The target is arsenate reductase from a BD1-7 clade bacterium, possibly just one domain of the protein.

Target sequence: MNILFICTHNRCRSIVAEAVGNHVRQLHERNDIHFASAGSEPEGQVFPGAIEHLGSHGINTDGLRSKSWDELEDFKADIVIPVCDKAAGEACPLFLAPALRIQWPLSDPSKIALDPASTQEQANAAFATLISTLTQRIETMIQIIDSTPDLQQLGERLQAVAD

Starting nanobody, numbered sequentially along the chain: QVQLAESGGGLVQAGGSLRLSCAASGRTDSLYNMGWFRQAPGKERDFVAGIRLSEGKLYYADSVKGRFTITRDNYKNTLYLQMDSLKPEDTAVYYCKGVYYDERLNKLIEVWGQGTLVTVSS

Here is the predicted structure of the unmutated complex.
Amino acid sequence: MNILFICTHNRCRSIVAEAVGNHVRQLHERNDIHFASAGSEPEGQVFPGAIEHLGSHGINTDGLRSKSWDELEDFKADIVIPVCDKAAGEACPLFLAPALRIQWPLSDPSKIALDPASTQEQANAAFATLISTLTQRIETMIQIIDSTPDLQQLGERLQAVAD
Amino acid sequence: QVQLAESGGGLVQAGGSLRLSCAASGRTDSLYNMGWFRQAPGKERDFVAGIRLSEGKLYYADSVKGRFTITRDNYKNTLYLQMDSLKPEDTAVYYCKGVYYDERLNKLIEVWGQGTLVTVSS
């Protein structure tokens, strides 16, 4: 089962989702589940705050990079998850057309970290909330995958995780 | 790896104008934002105005909107705060703040200048 998180720039939210996803599936010894991330207009650089906060939460950051979804054909995504409204509205490459699509909207903690009015405490809390939200959603996703053999029912149940 | 130095504080009459400067030095290409905060005696440090450097987006506290203007000199890596129509309640120590990436620590770091005193007399 291959899950692809997308956001337009692939620099913060989708990067954190990939890292948390692989961390959680490794804790459950799920070598049959893989997470990746990409963007339609990648910035080319991961937001350093994402790397910092993943590291401080004990999550491996090796190999995380900002990349185009055009590079992911060989990943063979079974599920595609846009994590922002802009990405949810984008036309994706034809090779992603067979994939099950669900939307998991996430707040952007980099917006808070980059706001000159924000405190370090506010930025820390925003990243902690993102990581906690993703951890809970991915724990639930793994259970839903195991109990839901029907793909349409799988899509409906996975979409409900974000509700 | 980034240092900030404020200048331009002083005594000014109510209704007057003053321009503060915040010069950034060191690895200034790693800066994400810069801004001004102020602290009056016995009060908390409050946000005044700032800039998100990637897109140049400007932010102003409601109390200074329309009176204060941020500008930036990219050559000198200097942020300016033009303060017009000054009031006695604008009296405070003004601090420059920046957020930058320190690659040695692999962390975003908050850096502050030393502060510059602005006194507005009635």

Every structure and outcome here comes from computational prediction, and none has been measured experimentally.

Trial 1 makes Y32E, G50S and Y59L in the nanobody. Y32 in CDR1 rests against target F47, P48 and L114, while in CDR2, G50 grazes target P116 and Y59 lies against D115 and P116. The variant ranks far lower than the starting design and has no reliable binding pose. Losing two aromatic rings from a largely nonpolar contact may be responsible, but the three effects cannot be separated.

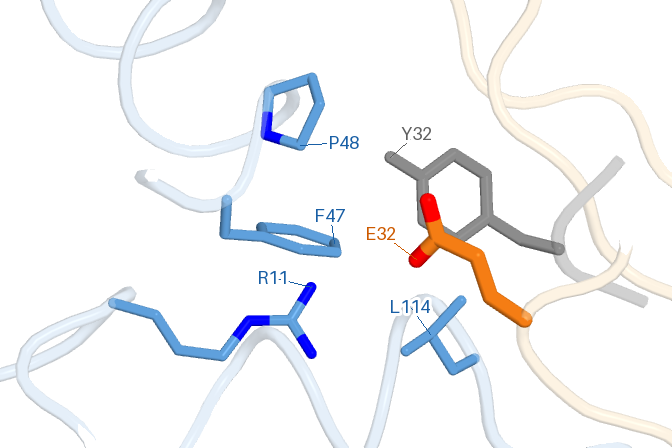
Y32E beside target R11, F47, P48 and L114, with the old side chain gray, the new one orange and the target's residues blue. The close-ups each come from a single predicted structure, whose polar contacts are dashed; only those that persist from model to model count as bonds in the text.

Trial 2 tests G50Y alone, at the glycine that skims target P116. The modelled interface deteriorates sharply, and the nanobody can no longer be placed with confidence. Glycine has no side chain, so a tyrosine probably fills space that the target loop around P116 needs.

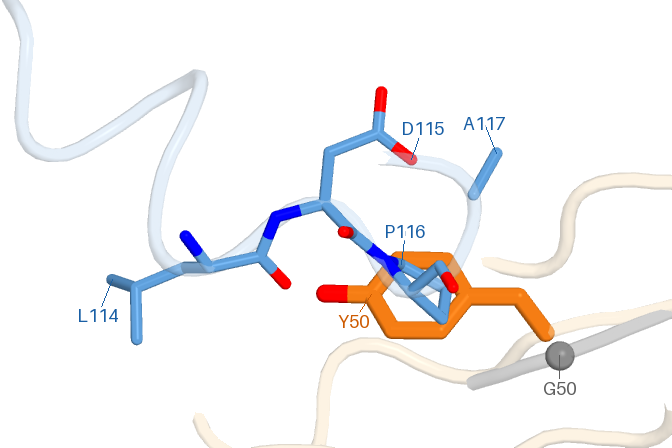
G50Y laid onto the earlier design's pose, near target L114, D115, P116 and A117.

Trial 3 combines Y32S, Y59F and Y101S. Y32 meets target F47, P48 and L114, Y59 meets D115 and P116, and Y101 in CDR3 leans on P48. The set is predicted to impair binding severely, and no dependable pose emerges. Y59F removes only a hydroxyl, whereas the serines strip both rings from around target P48, a plausible though unisolated cause.

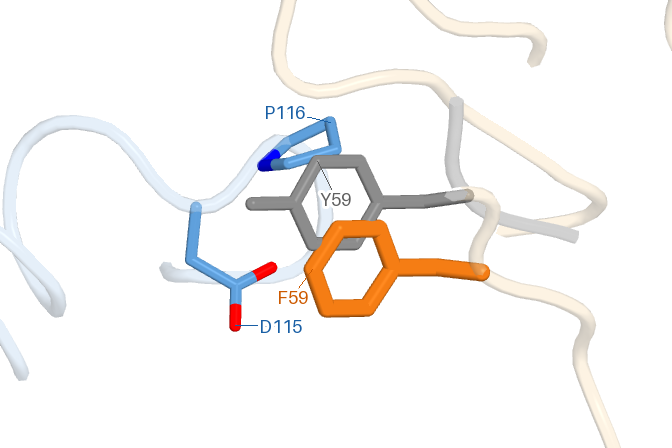
Y59F next to target D115 and P116.

Trial 4 introduces M34W in CDR1, where the methionine only brushes target P116. The result is inferior by the score. W34 touches P116 just as lightly, and binder K97 loses its hydrogen bond to the P116 backbone. The bulky indole may shift its neighbours while adding no useful contact.

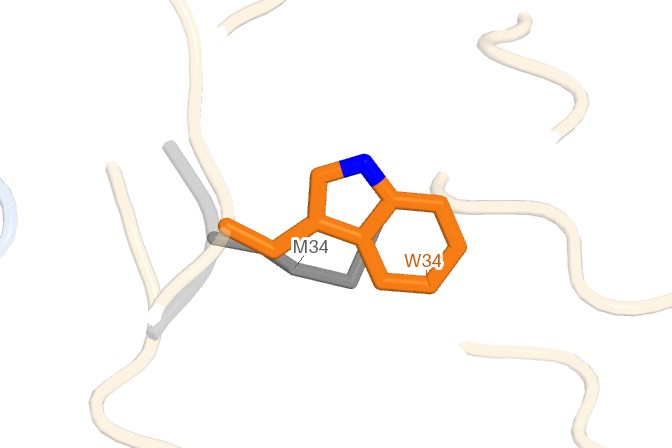
M34W, with no target residue close enough to be drawn.

Trial 5 changes three consecutive CDR1 residues with Y32I, N33W and M34H. Y32 contacts target F47, P48 and L114, N33 hydrogen-bonds to the L114 backbone and sits against P116, and M34 grazes P116. This design is predicted to bind far more weakly, with no settled pose. Tryptophan is unlikely to reproduce the short reach of the asparagine's hydrogen bond, though the other substitutions may contribute.

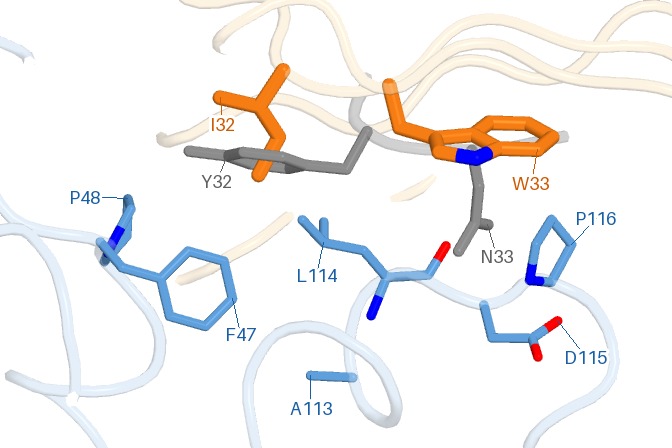
N33W and Y32I with target F47, P48 and A113 through P116.

Trial 6 brings together Y32N, G50A and L108V. Y32 lies on target F47, P48 and L114, and G50 is close to P116. L108 in CDR3 contacts target F47 and G49, and its backbone hydrogen-bonds to E52. The variant ranks far lower, and its position on the target is uncertain. Reduced nonpolar surface at 32 and 108 could explain this, as could crowding at 50.

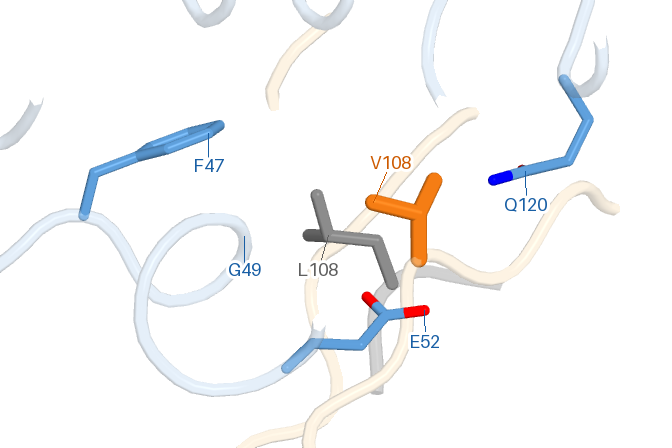
L108V laid onto the earlier design's pose, near target F47, G49, E52 and Q120.

Trial 7 makes R52G, Y59Q and L108I. R52 in CDR2 lies along target L114, Y59 covers D115 and P116, and L108 meets F47, G49 and E52. The modelled interface deteriorates greatly, leaving no trustworthy pose. Glycine may loosen CDR2, glutamine gives up a ring against proline, and isoleucine branches closer to the backbone than leucine does. Any of these could matter.

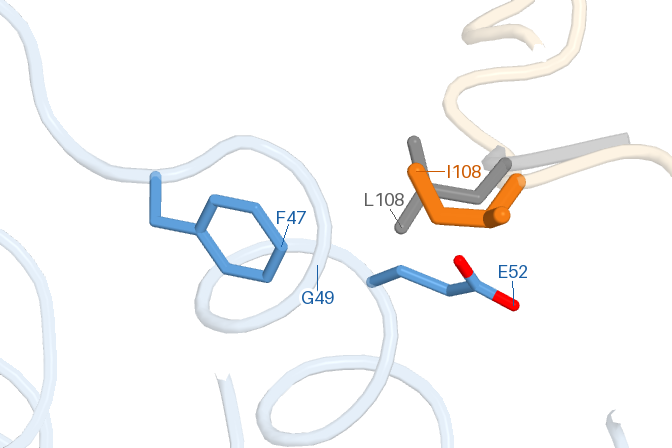
L108I beside target F47, G49 and E52.

Trial 8 tries N106Q in CDR3, where the asparagine lightly touches target I51 and E52. The ranking is essentially unchanged, and the starting design remains the current lead. Q106 grazes only E52. A slightly longer amide seems to make little difference at the edge of the interface.

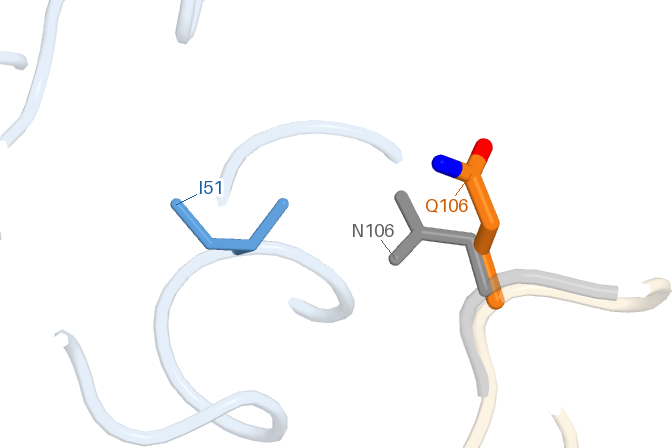
N106Q near target I51.

Trial 9 combines N33R, Y59L and Y101Q. N33 bonds to the target L114 backbone and contacts P116, Y59 rests on D115 and P116, and Y101 rests on P48. The variant is far inferior by the score and has no credible pose. Tyrosine rings stack well against proline, so removing both while altering the hydrogen-bonding residue may take away too much support.

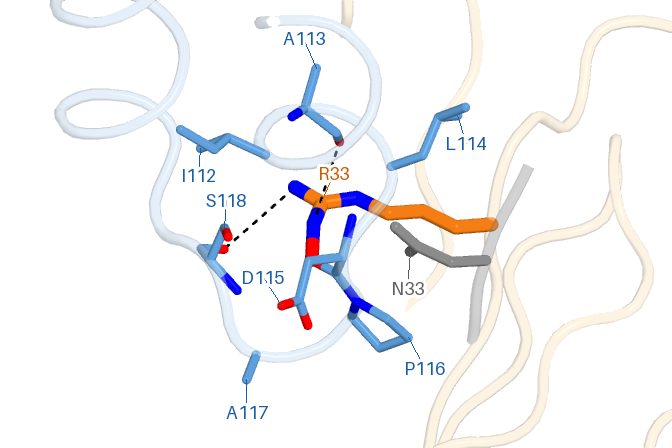
N33R facing target residues I112 through S118.

Trial 10 makes the single substitution R52S, replacing the arginine that lies along target L114. It is predicted to improve binding and becomes the current lead. S52 makes only glancing contact with L114 and P116, so added packing does not explain the gain. A small neutral residue may ease crowding, or remove a positive charge from the vicinity of target K111.

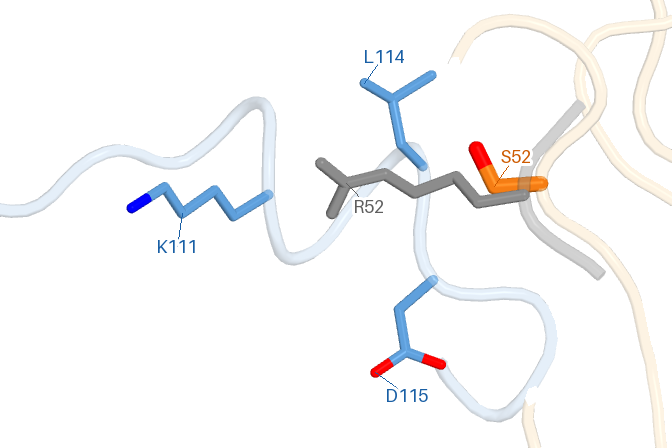
R52S with target K111, L114 and D115.

Trial 11 adds N33Y, I51W and L108N to this lead. N33 now hydrogen-bonds to the backbones of target A113 and L114 and contacts P116. Binder I51 in CDR2 skims P116, and L108 meets target F47 and bonds through its backbone to E52. The design ranks far lower, without a convincing pose. Losing the N33 amide is one likely cost, although bulk at 51 or polarity at 108 could also interfere.

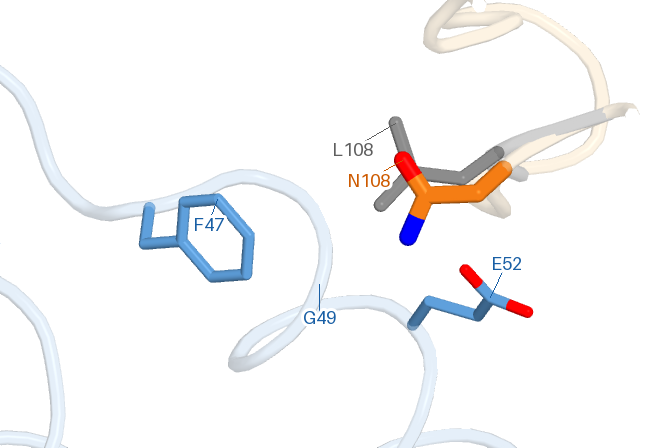
L108N laid onto the earlier design's pose, near target F47, G49 and E52.

Trial 12 alters CDR2 with S52K, S54P and Y59W. S52 brushes target L114 and P116, S54 brushes L114, and Y59 lies against D115 and P116. The variant is predicted to bind much more weakly, and its placement is unresolved. Lysine restores a long, positive side chain at 52, which may undo the previous gain, but proline's rigidity and tryptophan's size are also possible causes.

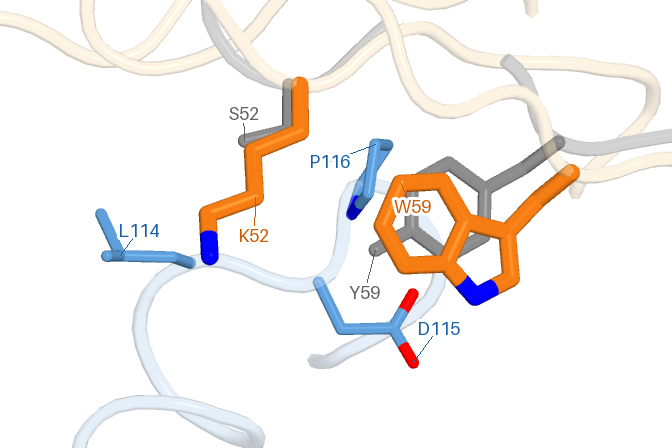
Y59W and S52K beside target L114, D115 and P116.

Trial 13 makes G50S, S54R and K97Y. G50 and S54 sit lightly against target P116 and L114 respectively, while K97 in CDR3 hydrogen-bonds to the backbones of P116 and S118. The modelled interface deteriorates markedly, and no reliable pose remains. Tyrosine cannot mimic the way lysine's amino group donates to several backbone carbonyls at once, and serine may crowd position 50. Neither effect is isolated.

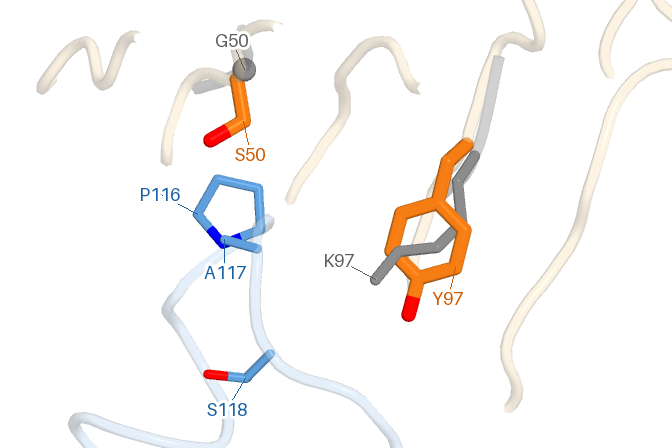
K97Y and G50S laid onto the earlier design's pose, near target P116, A117 and S118.

Trial 14 returns to N106Q, now alongside S52, with the asparagine still grazing target I51 and E52. The variant ranks about level with the current lead and is not carried forward. Q106 again keeps only a faint contact with E52, suggesting that either amide suits this position.

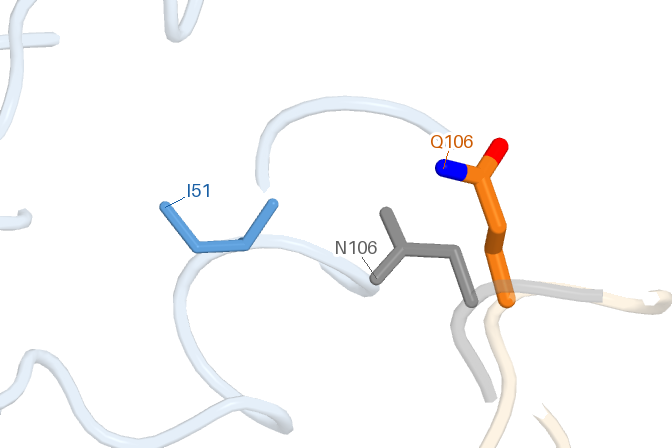
N106Q beside target I51.

Trial 15 combines Y32L, G56R and N106Q. Y32 rests against target F47, P48 and L114, G56 in CDR2 has no persistent target contact, and N106 skims I51 and E52. The design is predicted to bind more tightly and becomes the current lead, keeping all three substitutions.

L32 only brushes target F47 and L114, R56 makes no lasting contact, and Q106 grazes I51 and E52. The gains lie elsewhere: binder E55 forms a salt bridge with target K111, and both E55 and S52 settle against L114, while L108 loses its packing against target F47. CDR2 may have seated closer to the target. Since N106Q alone was neutral, Y32L, G56R or the combination is the likelier cause. The result also shows that the modelled complex can do without a ring at 32.

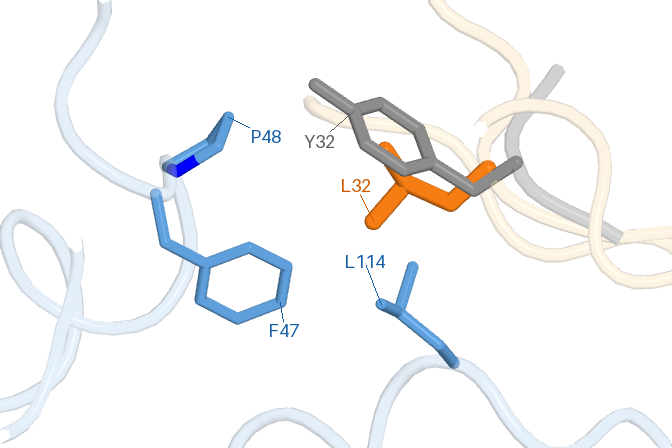
Y32L with target F47, P48 and L114.

Trial 16 changes CDR3 with Y101L, Q106M and K107R. Y101 leans on target P48, Q106 lightly touches I51 and E52, and K107 lies against E52. The variant is far inferior by the score. L101 still meets P48, M106 sits more firmly on I51 and R107 still meets E52, but binder S52 loses its packing against L114. These modest differences do not explain so large a drop.

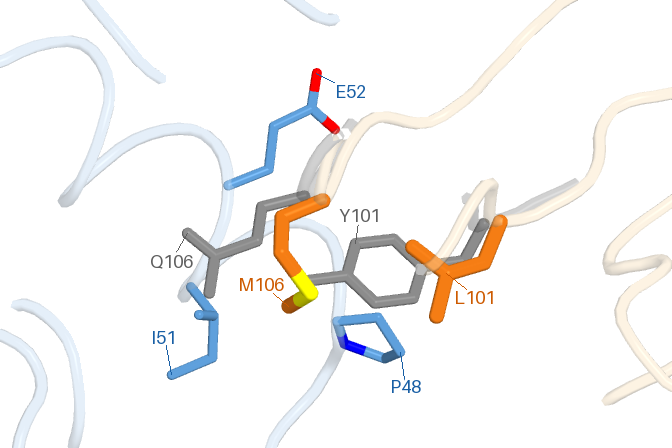
Y101L and Q106M near target P48, I51 and E52.

The best design overall comes from trial 15 and carries Y32L, R52S, G56R and N106Q. It ranks far higher than the start, and its predicted interface is moderately confident.

Final sequence: QVQLAESGGGLVQAGGSLRLSCAASGRTDSLLNMGWFRQAPGKERDFVAGISLSERKLYYADSVKGRFTITRDNYKNTLYLQMDSLKPEDTAVYYCKGVYYDERLQKLIEVWGQGTLVTVSS

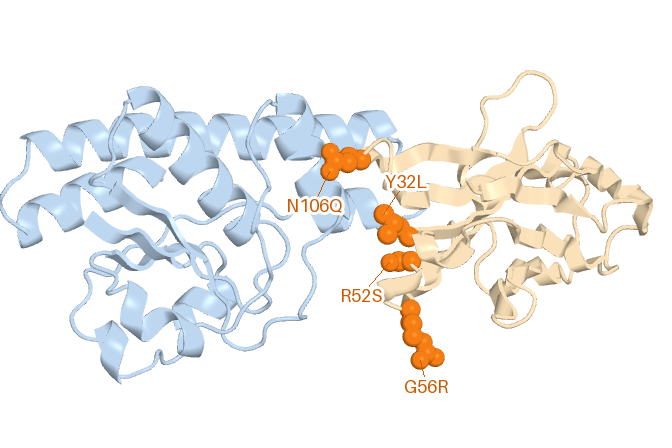
The final complex, with the target pale blue, the binder pale orange and the side chains that differ from the start as orange spheres.

The predictions favor a binder that holds the target's stretch from A113 to S118 with backbone hydrogen bonds and aromatic packing. Binder N33 supplies a short amide for the A113 and L114 backbones, and K97 an amino group for those of P116 and S118. Binder Y59 and framework F47 surround target P116 with rings. Serine is preferred to arginine at binder position 52, beside target L114, and acidic E55 pairs with target K111.

On the neighbouring target helix, the favored design keeps binder Y101 on P48, K107 against E52 and L108 on G49, with the L108 backbone bonding to E52 and Q120. Position 32 accommodates leucine, at least alongside R56 and Q106, and position 106 accepts either amide.

The clearest things to avoid are tyrosine at binder position 50 and tryptophan at 34, each unfavorable on its own, probably through bulk. Every variant that replaced N33, Y59, K97, Y101, K107 or L108 also ranks far lower, so the predictions favor keeping them, although each was changed only together with other residues.